# Designing a minibinder for a Mahella DUF2922 domain-containing protein

Target sequence: MENVLELLFENAAGRAFRITLNDPKPDLTPAQIQSAMALVLSNDIFDLEAGPYTISGANIITTDTTPIELA

Starting 77-residue binder: MKKYYSKKLETFVFILPILGSDKDEPTKVEITSTDPNGRDRKTVTLEKTKDGRLKIISRTGESLIKSKFRKEIEKKQ

Computed backbone of the complex, before any changes:
């Protein structure tokens, strides 16, 4: 089973900016996630179009992969 | 951990261990920008090495990272 943390941001024009991370900590709280997202917005390393962006949400995406054994 | 980059980029690298599992994780970060109609999608994928450096895995969408920071990452790959 694999988990991915998805951080969602958007601007007034509806453009989406998304960051996904593999293997998030299992005990992350919403407050920790919000703080990290605020740091992303304040951290001016990205060349974002049609800013400014605000936090629109965060998700944990869970994928369960069952391997099929082949000869 | 060791600091390889300028302060702003190190701040982003610091966010990864806050969110990731305890050791060398997260190992991959995907950054995507998409217009509202889904027509203009830009994606860049970064991988964190075991020694804490960043590696650009995809060349599409690398413009999502400001040029000076992208060049910092490339110099340390």
């Amino acid at each position: 089973m694999e988990n991915v943390l998805e951080l969602l941001f958007e601007n007034a024009a509806g453009r989406a900016f998304r960051i996904t991370l593999n293997d998030p900590k299992p005990d992350l709280t919403p407050a920790q996630i919000q703080s990290a997202m605020a740091l992303v917005l304040s951290n001016d390393i990205f060349d974002l179009e049609a800013g400014p962006y605000t936090i629109s949400g965060a998700n944990i995406i869970t994928t369960d992969t069952t391997p099929i054994e082949l000869a | 951990m060791k600091k390889y980059y300028s302060k702003k980029l190190e701040t982003f690298v610091f966010i990864l261990p806050i969110l990731g599992s305890d050791k060398d994780e997260p190992t991959k970060v995907e950054i995507t920008s998409t217009d509202p109609n889904g027509r203009d999608r830009k994606t860049v994928t970064l991988e964190k090495t075991k020694d804490g450096r960043l590696k650009i895995i995809s060349r599409t969408g690398e413009s999502l990272i400001k040029s000076k920071f992208r060049k910092e990452i490339e110099k340390k790959q």

The binder's first helix lies against a nonpolar patch that includes the target's Leu39, Val40, Ile45 and Phe46. Its first strand pairs with the target strand from Ala16 to Asn22, and a later binder loop follows the target's Asp44 to Asp47.

All structures and binding effects here come from computation, not experiment. Each step changes the current lead, the best design so far, and is compared with it.

## 1. What does I65Y do in the later loop?

It comes out behind in the prediction. Ile65 only grazes the target's Ile45 and Phe46, whereas tyrosine rests against Phe46. The binder's Lys8 also loses its hydrogen bond to the target's Asn43, which may offset the added packing.

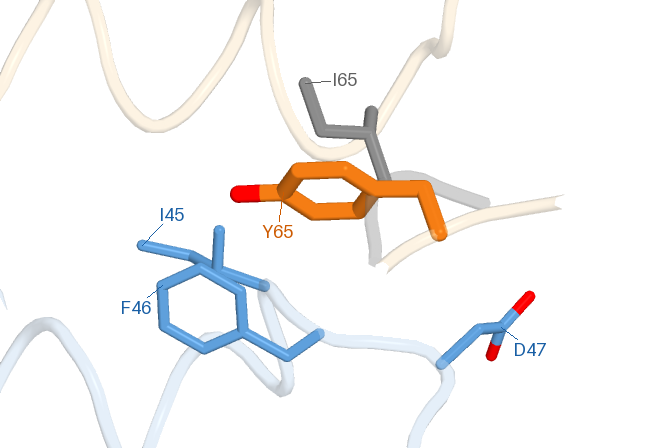
I65Y near the target's Ile45, Phe46 and Asp47, with the old side chain gray, the new one orange and target residues blue. Throughout, dashed lines are the polar contacts of just the one model drawn; the description keeps to bonds found in a majority of the models.

## 2. How does I18F fare in the first helix?

The prediction stays about level. Isoleucine skims the target's Lys25 and Leu28, while the longer phenylalanine reaches its Gln32. That contact brings no clear benefit, and the change is not kept.

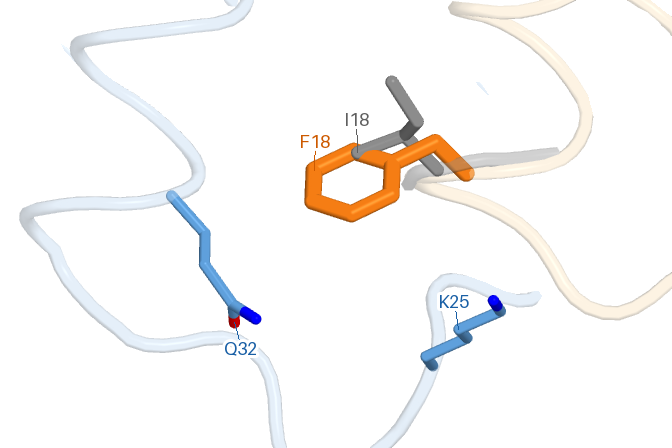
I18F with the target's Lys25 and Gln32.

## 3. What follows from L9T, L16Q and L19M together?

The design falls far behind, with no reliable predicted pose. In this helix, Leu9 and Leu16 brush the target's Ile45 and Leu21, and Leu19 nestles against its Leu5, Leu28 and Ala36. Making two leucines polar could weaken the binder's fold, but no single change can be blamed.

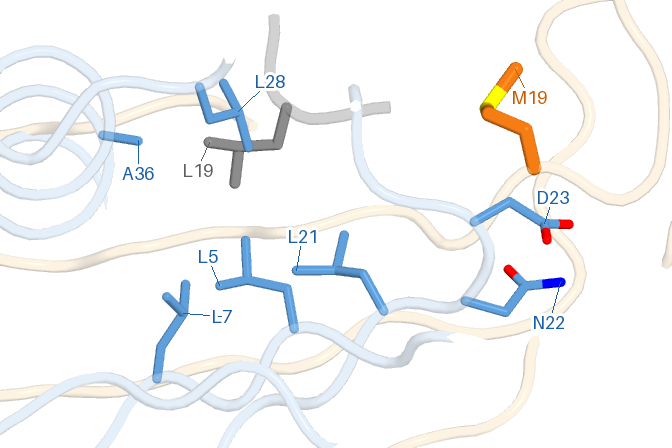
L19M laid onto the earlier pose, near the target's Leu5, Leu28 and Ala36.

## 4. What about F12L, L16T and F69D?

This trio also lands far behind, and its placement is uncertain. Phe12 in the first helix and Phe69 in the second both cover the target's Ile45, with Phe12 also meeting Phe46. Removing both rings while making position 16 polar plausibly dismantles a nonpolar cluster.

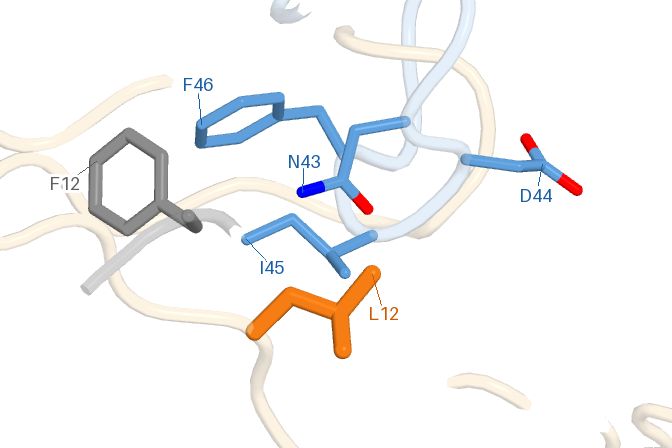
F12L laid onto the earlier pose, beside the target's Asn43 to Phe46.

## 5. What does S33N do in the first strand?

It comes out ahead in the prediction and becomes the current lead. Serine hydrogen-bonds to the target's Arg15. Asparagine instead bonds to the target's Tyr53 and the backbone of Ala16 and Glu49, and leans on Leu48. Its longer amide, both donor and acceptor, seems suited to bridging the target's strand and loop.

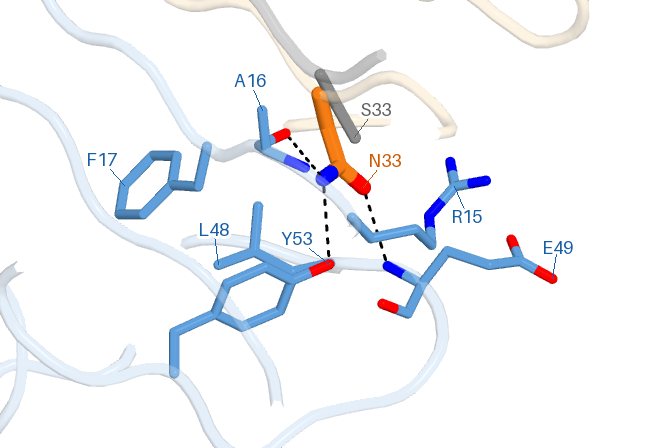
S33N among the target's Arg15, Ala16, Leu48, Glu49 and Tyr53.

## 6. How does F69Y fare in the second helix?

The prediction puts it far behind. Tyrosine retains phenylalanine's contact with the target's Ile45 and adds a hydrogen bond to the Asp44 backbone, while the binder's Lys8 loses its bond to the target's Asn43. A polar group may fit poorly here even with a partner.

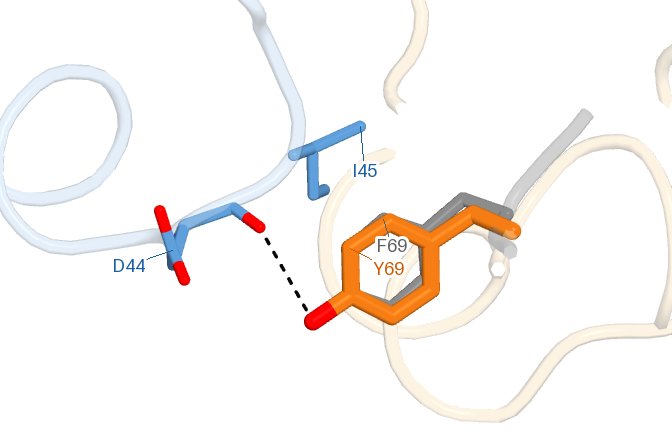
F69Y beside the target's Asp44 and Ile45.

## 7. What happens with L9I in the first helix?

Predicted binding slips behind. Both side chains merely brush the target's Ile45, so contacts do not explain the loss. Isoleucine branches close to the backbone and may suit the helix less well.

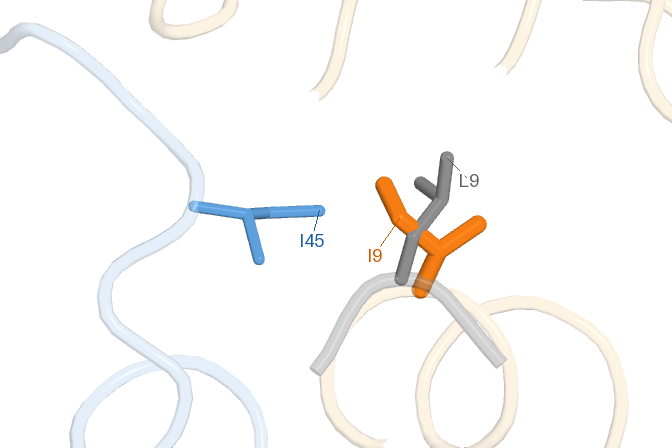
L9I near the target's Ile45.

## 8. What does K66I do in the later loop?

It trails far behind in the prediction. Lys66 forms a salt bridge with the target's Asp44, bonds backbone to backbone with Ile45, and lies along Ile45 to Asp47. Isoleucine holds none of these contacts steadily, suggesting that a short, branched, neutral residue cannot anchor this loop.

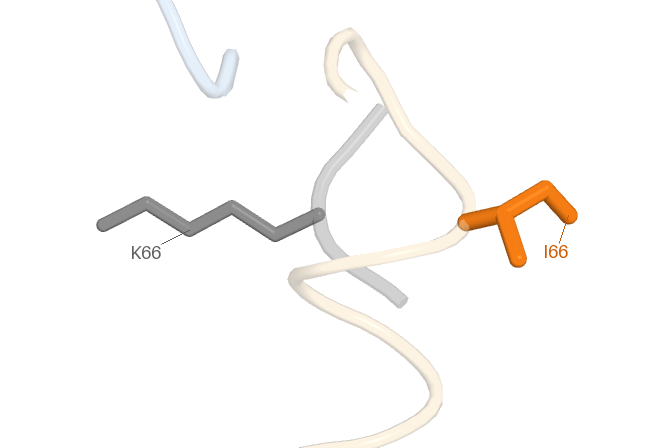
K66I, with the old binder laid onto the new pose and no target residue close enough to draw.

## 9. How does L64R fare in the same loop?

Far behind is where the prediction places it. Both residues bond backbone to backbone with the target's Asp47, and arginine gains no salt bridge there. The binder's Lys8 loses its bond to the target's Asn43, but the contacts leave so large a drop unexplained.

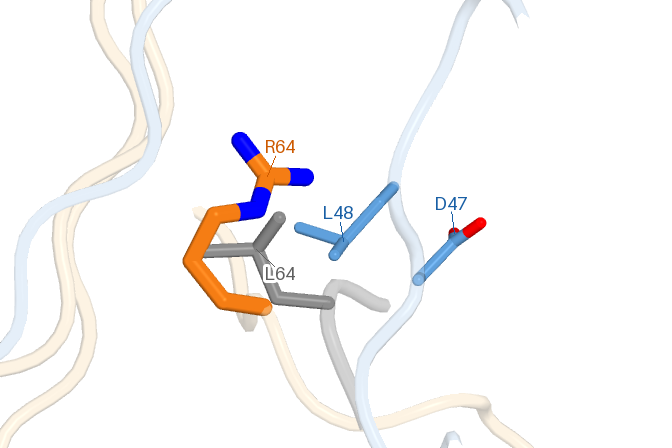
L64R beside the target's Asp47 and Leu48.

## 10. What follows from F12W, K28N and E30P?

The combination ends far behind, without a dependable predicted pose. In the binder's strand, Lys28 and Glu30 pair with the target's Asn22 and Thr20, and Glu30 forms a salt bridge with Arg18. Proline lacks both that charge and a backbone NH. Tryptophan could also crowd the target's Ile45 and Phe46, so the cause remains open.

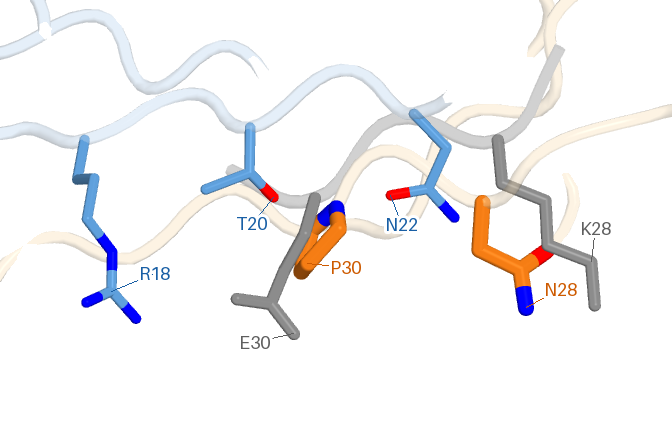
E30P and K28N with the target's Arg18, Thr20 and Asn22.

## 11. What does F69D do alone?

It comes out far behind in the prediction. Aspartate scarcely reaches the target's Ile45, and the binder's Lys66 loses its hold on that residue too. A negative charge probably suits neither this nonpolar spot nor the nearby target Asp44. This change could account for much of step 4.

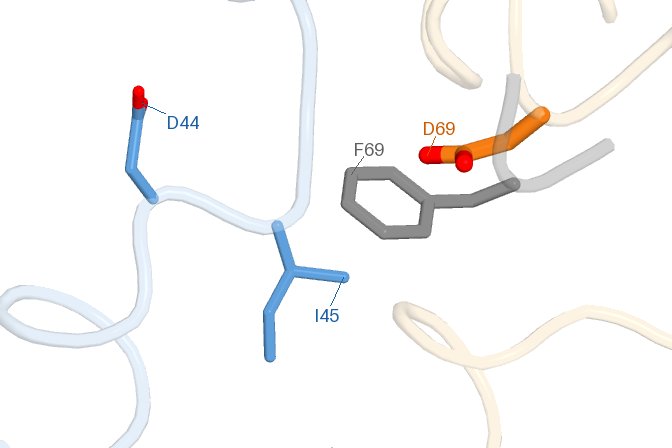
F69D near the target's Asp44 and Ile45.

## 12. How does L19N fare in the first helix?

The prediction barely moves, and Leu19 stays. Asparagine gives up leucine's packing on the target's Leu5, Leu28 and Ala36 and rests on Lys25. The binder's Pro17 now meets the target's Leu5 and Leu28, perhaps compensating.

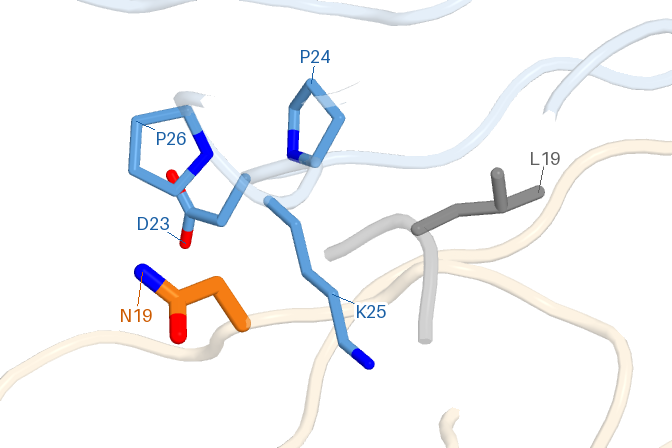
L19N near the target's Asp23 to Pro26, with the old binder laid onto the new pose.

## 13. What does L19M do alone?

It too draws level in the prediction and is not kept. Methionine loses leucine's contacts and only grazes the target's Lys25. Position 19 appears tolerant, which points suspicion in step 3 toward L9T or L16Q.

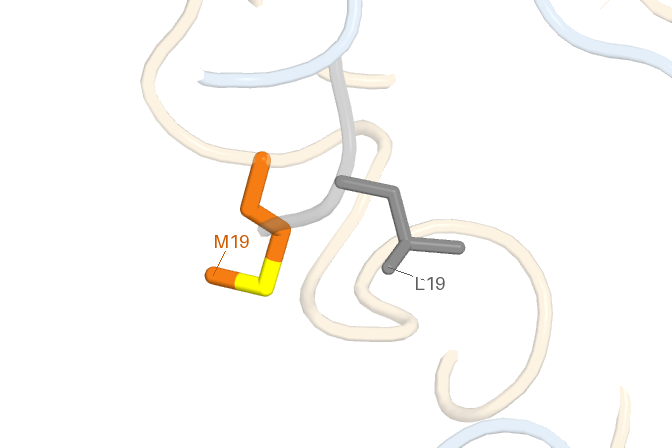
L19M, with the old binder laid onto the new pose and no target residue close enough to draw.

## 14. What happens with K66M in the later loop?

Here the design comes out behind in the prediction, though by less than with isoleucine. Methionine preserves lysine's backbone bond and packing along the target's Ile45 to Asp47, but loses the Asp44 salt bridge. Together, the variants suggest that both a long, flexible chain and a positive charge matter.

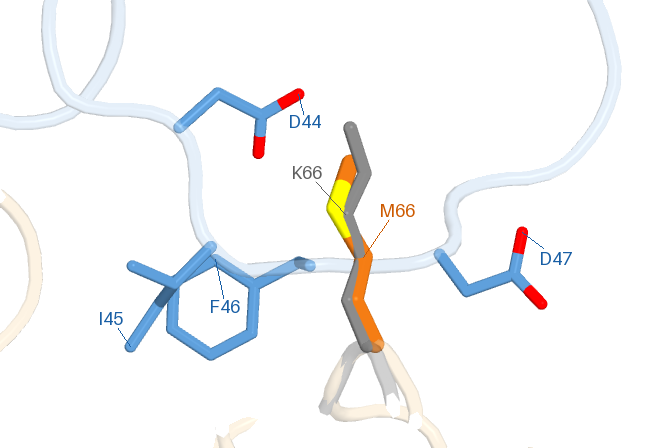
K66M along the target's Asp44 to Asp47.

## 15. What follows from M1Q, P17M and I18F?

The prediction puts this design far ahead, making it the current lead. Position 1 has no lasting target contact before or after, and Met17 keeps proline's backbone hydrogen bond to the target's Lys25. Phe18 goes beyond isoleucine's light touch, bonding through its backbone to Lys25 and packing on the target's Gln32 and Ala36.

Since I18F alone was level on the starting design, removing proline may let the helix seat the ring better. No variant isolates that effect, so the credit belongs to the set.

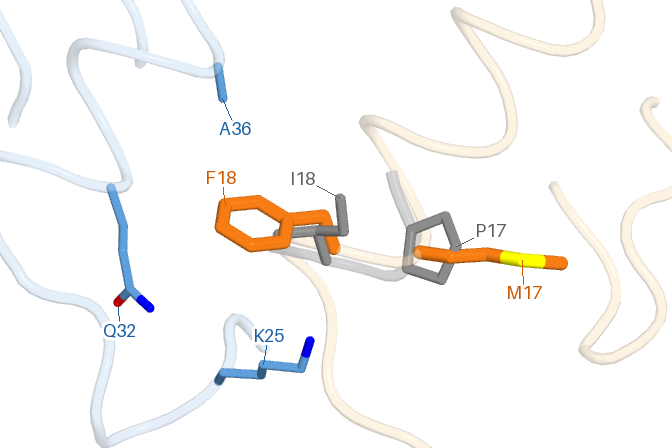
I18F and P17M with the target's Lys25, Gln32 and Ala36.

## 16. How does I15P fare in the first helix?

It drops far behind in the prediction. Isoleucine covers the target's Leu39 and Val40, while proline reaches only Leu39. The binder's Thr11 also lets go of the target's Leu39 and Asn43, consistent with proline distorting the helix.

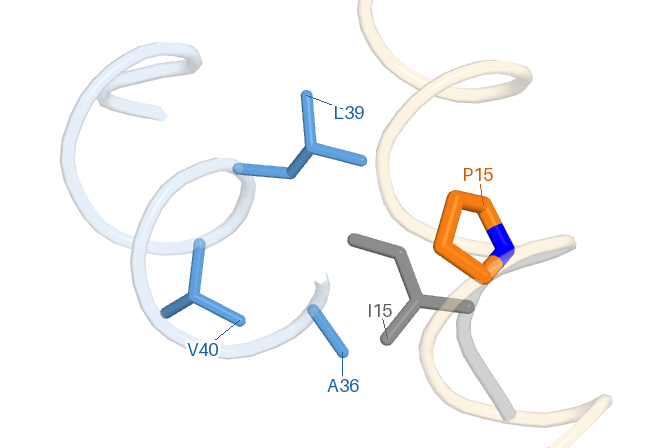
I15P beside the target's Ala36, Leu39 and Val40.

## 17. What does K42L do in the second strand?

Predicted binding falls far behind. Lysine forms a salt bridge with the target's Glu49, whereas leucine finds no stable partner. The positive charge may also offset repulsion between Glu49 and the binder's Asp40.

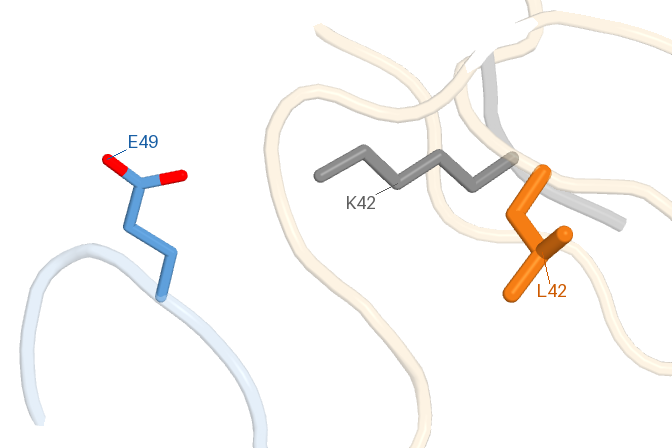
K42L near the target's Glu49.

## 18. What happens with F69L in the second helix?

The two designs are about even in the prediction, so Phe69 stays. Leucine packs on the target's Ile45 as phenylalanine does. Given the tyrosine and aspartate results, nonpolar character seems to matter more than an aromatic ring.

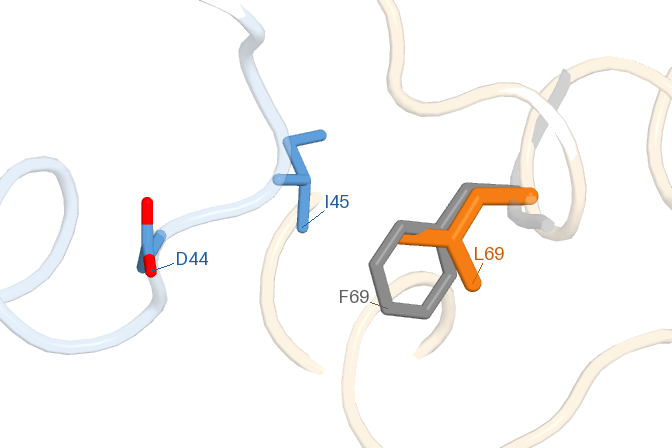
F69L beside the target's Asp44 and Ile45.

## What this target wants

The best design comes from step 15 and carries M1Q, P17M, I18F and S33N. It comes out far ahead of the start in the prediction, with a confidently modelled interface.

Final sequence: QKKYYSKKLETFVFILMFLGSDKDEPTKVEITNTDPNGRDRKTVTLEKTKDGRLKIISRTGESLIKSKFRKEIEKKQ

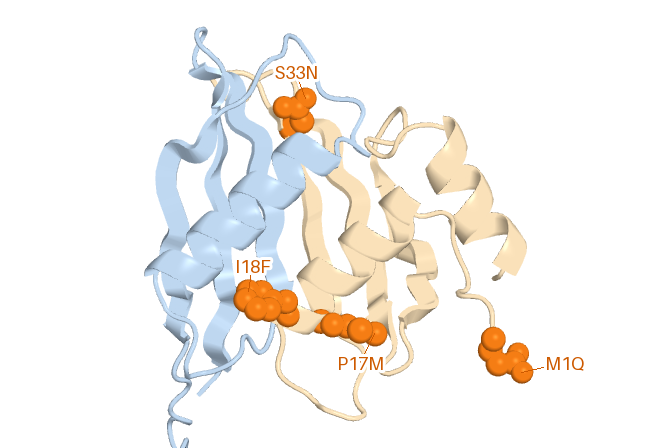
The final complex, with the target pale blue, the binder pale orange and side chains that differ from the start as orange spheres.

The predictions favor nonpolar cover for the target's Leu39, Val40, Ile45 and Phe46, supplied by the binder's Phe12, Ile15, Ile31 and either phenylalanine or leucine at 69. They favor Phe18 against the target's Gln32 and Ala36 when it comes with Met17 and Gln1, while binder position 19 is forgiving.

On the polar side, they favor a paired strand from binder position 28 to 34, with Asn33 linking the target's strand and loop. The binder's Lys42 and Lys66 supply long, positive side chains for the target's Glu49 and Asp44.

The predictions argue against neutralizing those lysines, putting proline at binder position 15 or placing polar groups at 69. Leu9, Leu64 and Ile65 are also best left in place, since the replacements tried all fall behind even though these side chains make little contact with the target.